Shaping a small helical binder to the surface of GreA

The surface we are looking at spans a helix of the target, an adjoining run of short helices and loops, and a nearby turn between strands. It belongs to GreA, a bacterial transcription elongation factor, and it is covered by a 65-residue minibinder with three helices. The structures and binding effects we discuss are all calculated, and none has been measured.

Here is the target: MNGHKKIQVTKEGLDSIKDELDILIEVKRPKVVERLSNARTQGDLAENSDYHNAKDELEFLDGRIAELEDVLKNSEVLSQGSNGGGISVGTKVTLKTNGQKHIFHIVGEWEADPIQKKISHTSPLGHALIGKRVGEKVEVEAPVGKVIYEILSIE

And here is the starting binder: GEKMTYYEASQLKKFAKELEEMIERGYDPEEVLEMLILMIEIGFPPKETEKLTEELEKYFKKLIQ

Here is the predicted structure of the unmutated complex.
Amino acid sequence: MNGHKKIQVTKEGLDSIKDELDILIEVKRPKVVERLSNARTQGDLAENSDYHNAKDELEFLDGRIAELEDVLKNSEVLSQGSNGGGISVGTKVTLKTNGQKHIFHIVGEWEADPIQKKISHTSPLGHALIGKRVGEKVEVEAPVGKVIYEILSIE
Amino acid sequence: GEKMTYYEASQLKKFAKELEEMIERGYDPEEVLEMLILMIEIGFPPKETEKLTEELEKYFKKLIQ
């Protein structure tokens, strides 16, 4: 039970988690608690939208805080490295599939944000890319089907 | 049931927003959904993709009704 695999994050990801946690605890939560307290003085909590919104926000904040604290407790920092020009965590890659180019940043666990072009090093695509070089192709098996990517550039 | 992390919930909101915006711009709704599901499947660890995909598909069905 104890001592199995830790959550792998980049140093930047870990610092970002610490910063978010500080903001949630020191800034956001006290403001929401104050809003909740003020709303309770109105006497009819069932029909008070400010009370219900503050209560929902507090529940989300407390859940997020607990989540981030657990990540900090169970994480390890991934070291960045270039393997002679191969793709690694922290690498920016340009890929081609179906005639279209896609730019991705390879990141750690819990840092994935594909809308922002960040893919986890443990995702199907991220994992397949680790160690590869310009000109190589990788095949990613996903539930929607096989997708083939060609590596155009690495930064 | 299935417990979605707060991190996953924030990502789902981003995908739902992108889905809405692309449909509003006139892209075919089912093609947009397929593209977004692919982004989820290639970009997240496999353990996380099933929950995100299921919830995005539920959102899609409500959106096009």

The binder's first helix runs from the target's F60 and E67 to its D113, P114 and I115. The end of the second helix and the following loop lie along the target's S120 to L125, with A142 and P143 alongside. Mutations are always in the binder, and we compare each mutant with the working design, meaning the best one so far.

We begin with E18K, E41H and Y59F together, and predicted affinity rises. In the second helix, H41 keeps the glutamate's contact with the target's P143 but lets go of A142. K18 rests on the target's I115 as E18 did, and binder position 59 has no lasting contact either way. Removing acidic groups may suit a target with acidic residues nearby, but the contacts do not explain the gain. All three mutations enter the working design.

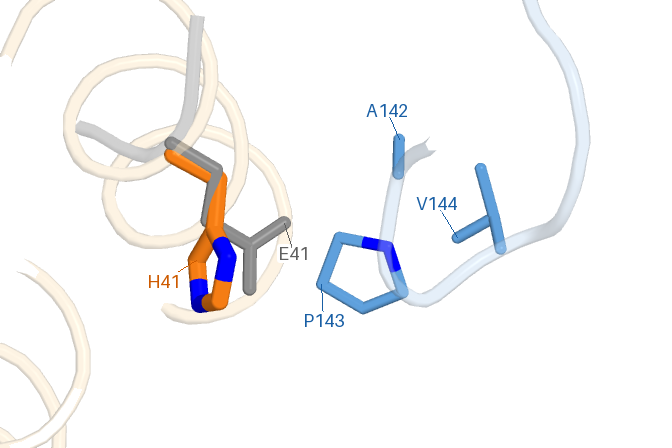
E41H beside the target's A142, P143 and V144, with the old side chain gray, the new one orange and target residues blue, as in every close-up. Each close-up shows one of several predicted models, with close polar atoms joined by dashes; some don't hold up in repeat predictions, and the text doesn't count them.

With F15V, I42L and F44L, computed binding goes down sharply. Both phenylalanines lay against the target's P114, and aromatic rings are good partners for proline. V15 reaches only the target's I115, while L44 keeps P114 but loses A112. L42 adds a backbone hydrogen bond to the target's L125 and a contact with V140, but these apparently cannot make up for losses here and at the start of the first helix.

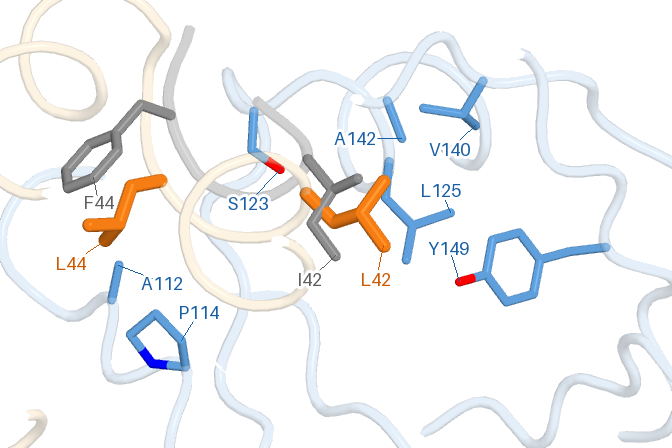
I42L and F44L among the target's A112, P114, S123, L125 and V140.

Next is Y7F alone, and predicted affinity falls. The tyrosine in the first helix leans on the target's W110 and hydrogen-bonds to the backbone of A112. Phenylalanine still touches both but has no hydroxyl to make that bond, a plausible cost in this setting. The binder's T5 also leaves W110, although its P45 gains the target's E109.

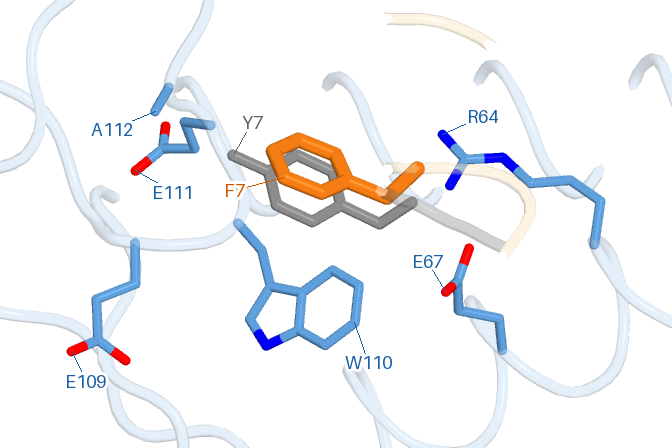
Y7F with the target's E67, W110 and A112.

Combining T5I, K14L and I42T makes predicted affinity fall steeply, and the binder cannot be placed reliably. Before, T5 touched the target's W110, K14 formed a salt bridge with D113, and I42 lay against L125. Leucine cannot form that bridge, and threonine offers less nonpolar surface than isoleucine. Either could matter, but we cannot divide the blame.

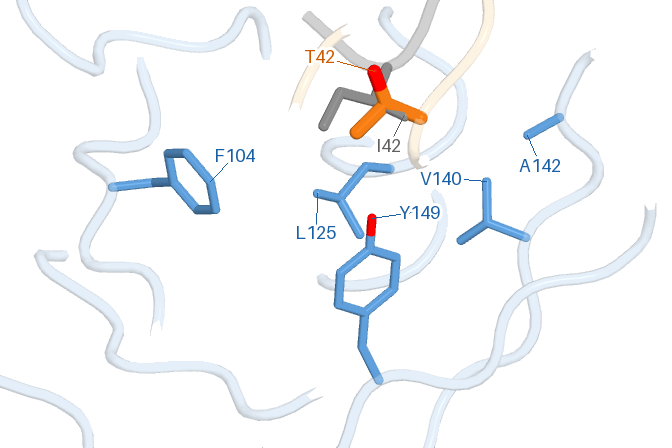
I42T near the target's F104, L125 and V140.

For F15D, computed binding goes far down, and no dependable complex emerges. The ring covered the target's P114 and I115. Aspartate takes away that cover and would put a short, charged group against a nonpolar patch, which is probably why it fares poorly.

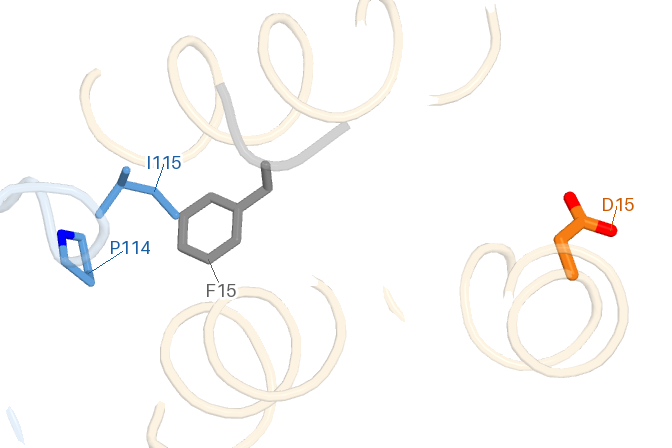
F15D, overlaid on the working design's pose, by the target's P114 and I115.

Now take Y7A, F15Y and F44R: predicted affinity falls a long way. A7 loses the target's W110 and the bond to A112, and the neighbouring binder Y6 comes away from E67. Y15 keeps the target's I115 but not P114. R44 does touch P114 and hydrogen-bonds to the backbone of A112, so a new polar contact can accompany a much poorer design.

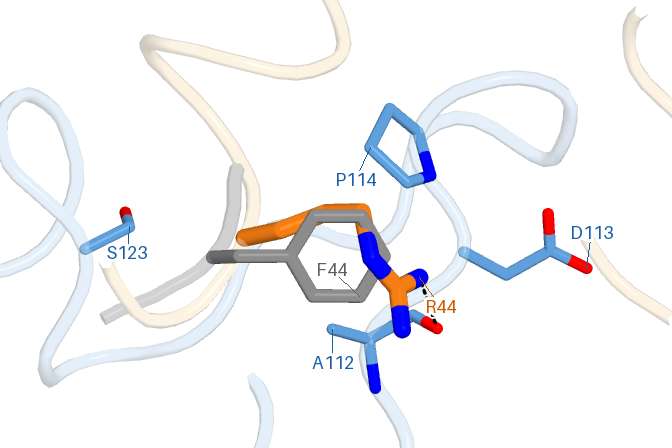
F44R with the target's A112, D113, P114 and S123.

Y6K, A9Q and F15M send computed binding well down, leaving the binding position uncertain. Y6 had spread across F60, G63, R64 and E67 on the target's helix, with A9 tucked against F60. Glycine leaves a flat opening that suits a ring, whereas lysine would bring a positive charge near R64 and glutamine could crowd F60. These remain guesses, particularly as the ring at binder position 15 is gone too.

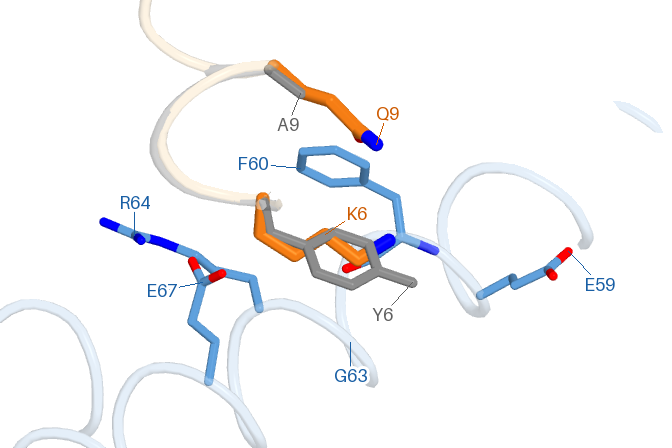
Y6K and A9Q, overlaid on the working design's pose, facing the target's F60, G63, R64 and E67.

The mutant carrying L36V, F44Y and P46Y shows a large fall in predicted affinity and has no trustworthy placement. L36 only grazed the target's I115, but F44 sat on A112 and P114, and P46 met P124 at the start of the binder's third helix. Enlarging both, and losing a rigid proline, may disturb the fit of this turn.

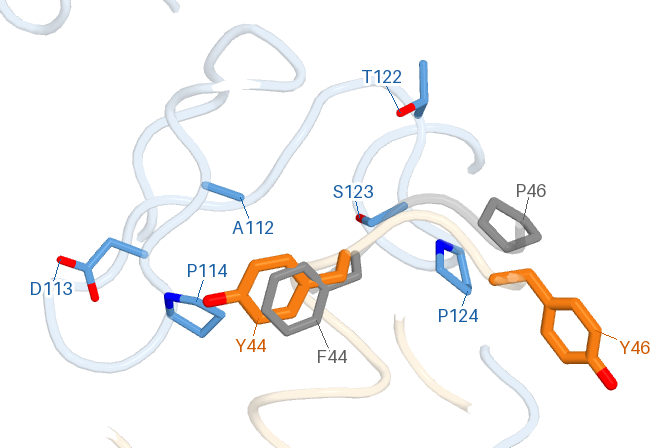
F44Y and P46Y beside the target's A112, P114, S123 and P124.

With S10I, computed binding goes up. The serine had no lasting contact with the target, whereas isoleucine reaches from the first helix to the target's F60 and R64. A larger nonpolar group can lie against both an aromatic ring and the hydrocarbon stem of an arginine, so it probably fills space that was going unused. S10I joins the working design.

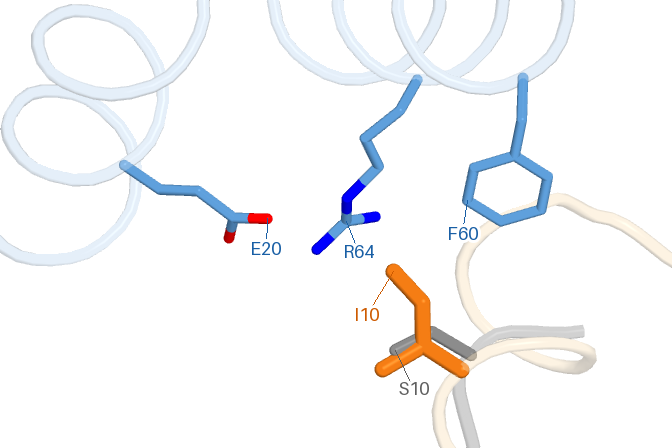
S10I with the target's E20, F60 and R64.

We turn to F15H, and predicted affinity falls heavily, with no convincing arrangement of the complex. Histidine is still a flat ring, but it is smaller and more polar than phenylalanine. The target's P114 and I115 seem to need a broad nonpolar face, and ring shape alone does not supply one.

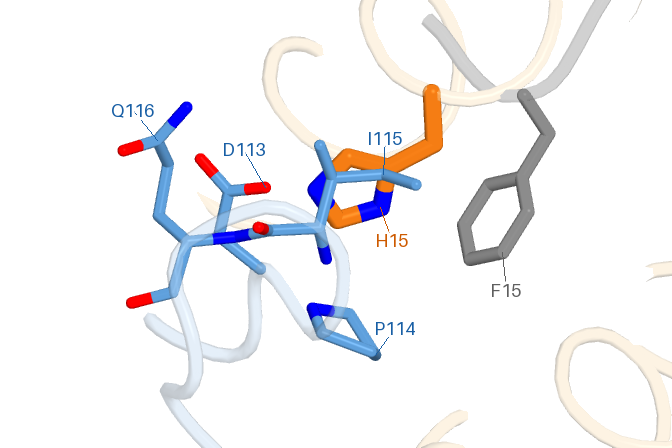
F15H, overlaid on the working design's pose, near the target's D113, P114 and I115.

Under Q11H, L38F and F44Y, computed binding goes down by a wide margin. H11 gives up the glutamine's contact with the target's D113 and only brushes A112. F38 makes firmer contact with the target's A142 and V147, and Y44 retains A112 and P114. Farther off, the binder's Y6 and Y7 lose their backbone hydrogen bonds with the target's E67, suggesting that the first helix has shifted.

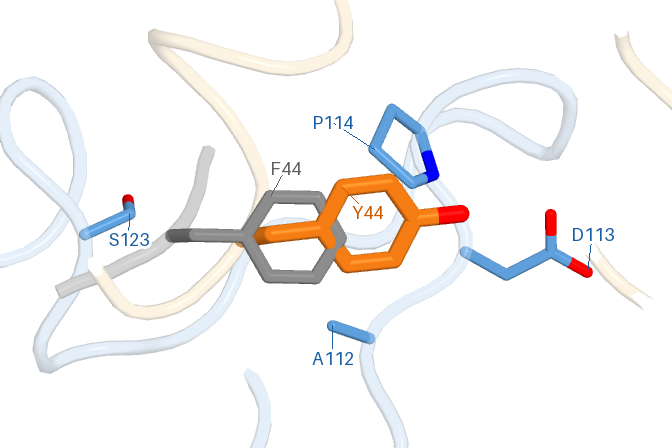
F44Y next to the target's A112, D113, P114 and S123.

F44I by itself brings a steep fall in predicted affinity, and the model finds no settled way to dock it. Isoleucine is hydrophobic too, but it branches close to the backbone and lacks a flat face. The likely lesson is that covering the target's A112 and P114 from this loop depends on shape as well as greasiness.

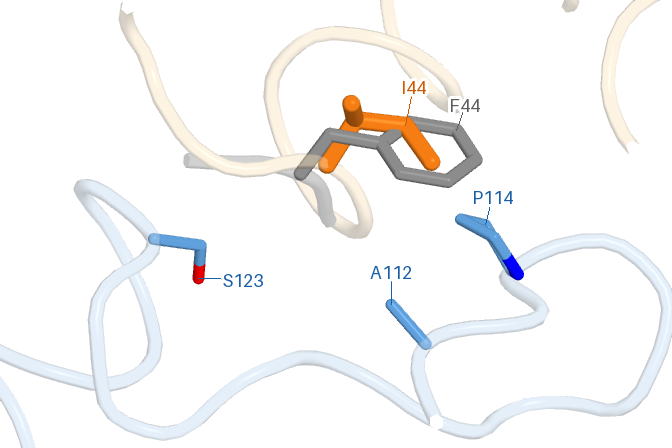
F44I, overlaid on the working design's pose, with the target's A112, P114 and S123.

L38H leaves computed binding about level. From the second helix, leucine only skimmed the target's A142, V147 and Y149, and histidine now hydrogen-bonds to Y149. Such a bond at the rim may be worth little more than the bonds to water it replaces. We keep the leucine.

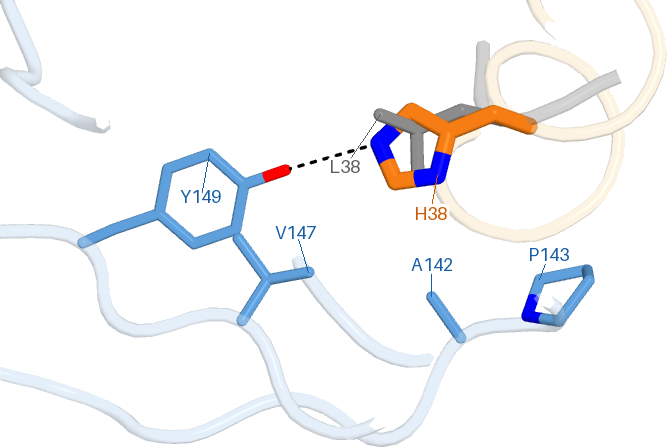
L38H among the target's A142, P143, V147 and Y149.

Y7F comes up again, this time with I10 present, and predicted affinity falls sharply. Along with the bond to the target's A112, the residue loses W110 and its backbone bond with E67. The binder's Y6 loses its own bond with E67, and I10 leaves the target's R64. The binder's P45 again gains the target's E109, but the first helix appears to sit less securely.

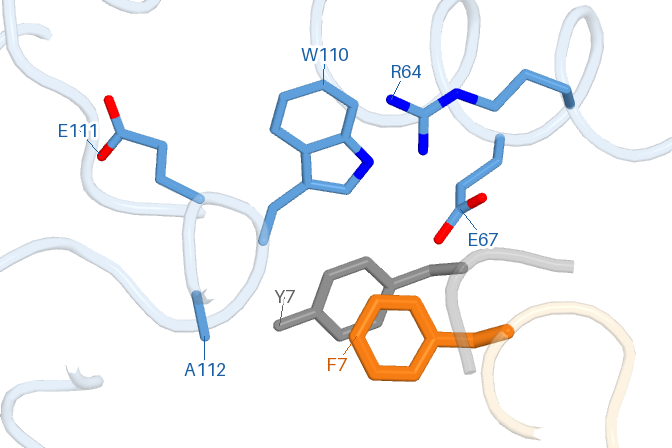
Y7F with the target's R64, E67, W110 and A112.

After E34M, predicted affinity is essentially unchanged. The glutamate in the second helix had no persistent partner, and methionine reaches the target's V144. The pairing is chemically sensible but perhaps too exposed to add much, and it is not carried forward.

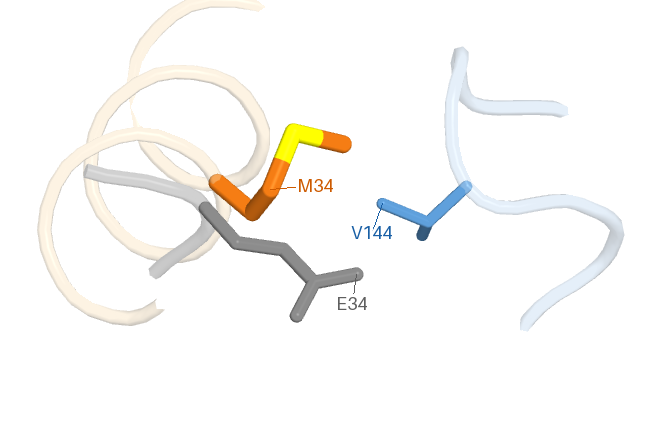
E34M and the target's V144.

For T5S, computed binding holds steady. Threonine, just ahead of the first helix, touched the target's W110, while serine, a methyl group smaller, only grazes W110 and E67. That contact seems dispensable, though with no gain the working design keeps T5.

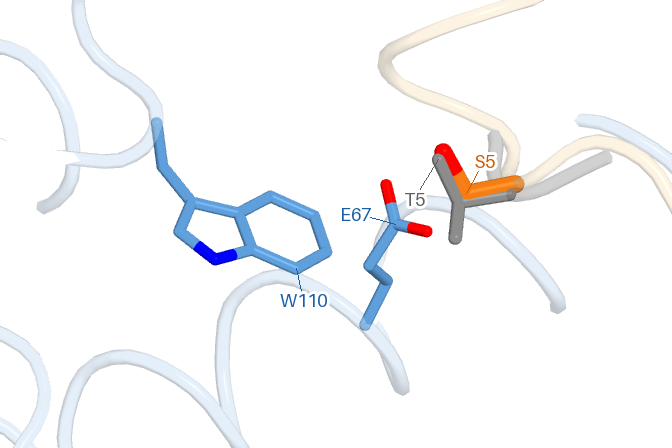
T5S near the target's E67 and W110.

Put T5S, Y7F and E48M together, and predicted affinity rises. S5 merely brushes the target's E67, while F7 keeps its backbone bond there and lies against W110 and A112. Position 48, in the binder's third helix, has no lasting contact before or after. Around them, the binder's Q11 gains a hydrogen bond to the backbone of the target's A112, its P45 meets the target's E109, and its K47 forms a salt bridge with E109.

Perhaps Q11 stands in for the missing hydroxyl, and removing the acidic E48 frees K47 to pair with the target. But E48M is never tested alone, and separately T5S is neutral and Y7F unfavorable, so the credit goes to the combination. All three are carried forward.

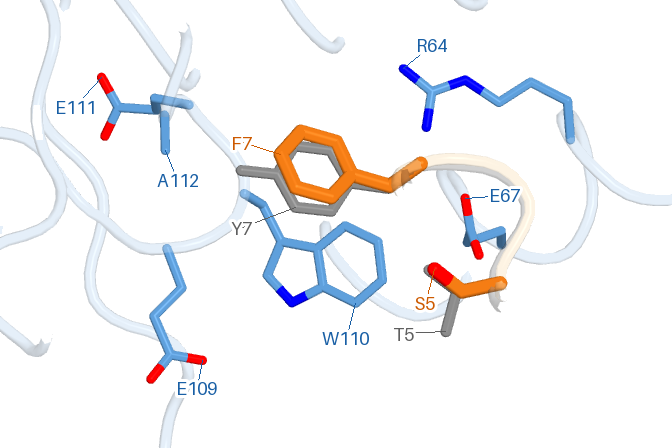
Y7F and T5S with the target's E67, E109, W110 and A112.

With Y6Q, K18I and F44T, computed binding goes down a great deal. Q6 keeps much of the tyrosine's footprint but no longer rests against the target's E67, though the backbone bond survives. I18 still touches the target's I115, and T44 keeps P114 but loses A112. The binder's Q11 bond, K47 salt bridge and P46 contact also disappear, consistent with smaller side chains loosening the wider interface.

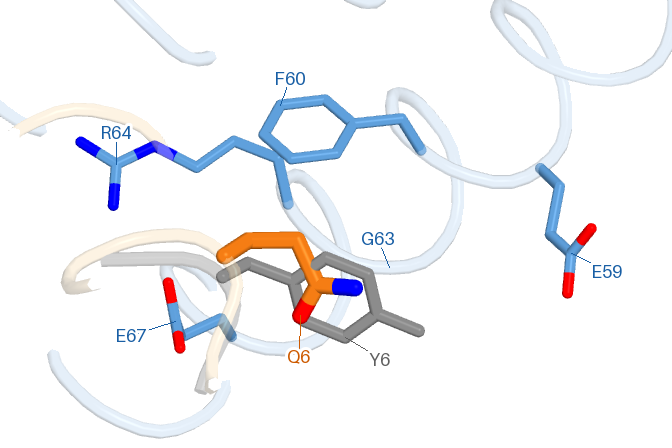
Y6Q facing the target's F60, G63, R64 and E67.

L38H, now in the updated working design, makes no real difference to predicted affinity. Leucine grazed the target's A142 and V147, and histidine grazes these and Y149, without a hydrogen bond this time. The position again looks peripheral, and leucine stays.

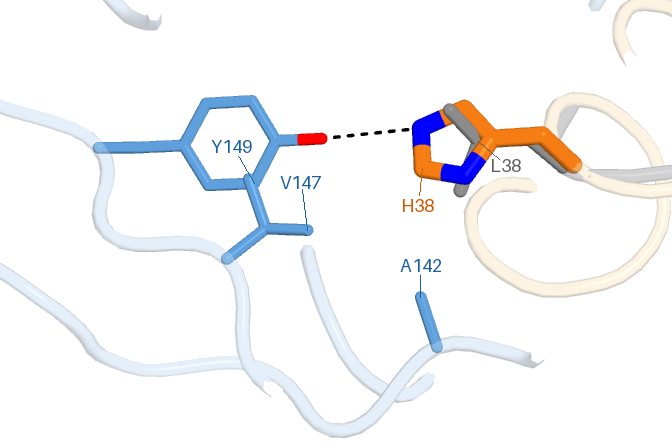
L38H with the target's A142, V147 and Y149.

The best design overall therefore carries T5S, Y7F, S10I, E18K, E41H, E48M and Y59F. Its predicted affinity is far above that of the start, and its interface is modelled with confidence.

Here is its sequence: GEKMSYFEAIQLKKFAKKLEEMIERGYDPEEVLEMLILMIHIGFPPKMTEKLTEELEKFFKKLIQ

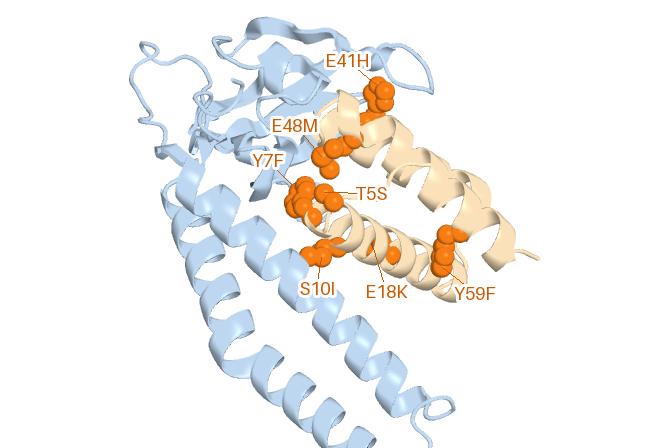
The whole final complex, with the target pale blue, the binder pale orange and the side chains that differ from the start as orange spheres.

So what does this target want? The predictions most clearly favor phenylalanine at binder position 15, over the target's P114 and I115, and at position 44, over A112 and P114. Every mutant that replaces either does much worse, and F15D, F15H and F44I each do so alone. On the target's helix, they favor a nonpolar side chain such as isoleucine at binder position 10, against F60 and R64, beside the broad ring of Y6. Binder position 7 suits an aromatic ring against the target's W110, with tyrosine preferred except when phenylalanine arrives with T5S and E48M.

The favored design also pairs the binder's K14 and K47 with the target's D113 and E109, bonds Q11 to the backbone of A112, and uses I42 and G43 to hydrogen-bond with S123 and S120, though none of these is tested in isolation. The predictions offer little reward for the extra rim contacts tried at binder positions 34 and 38. Above all, they advise against shrinking the central phenylalanines or making them polar, and against changes that pull the first helix away from the target's E67.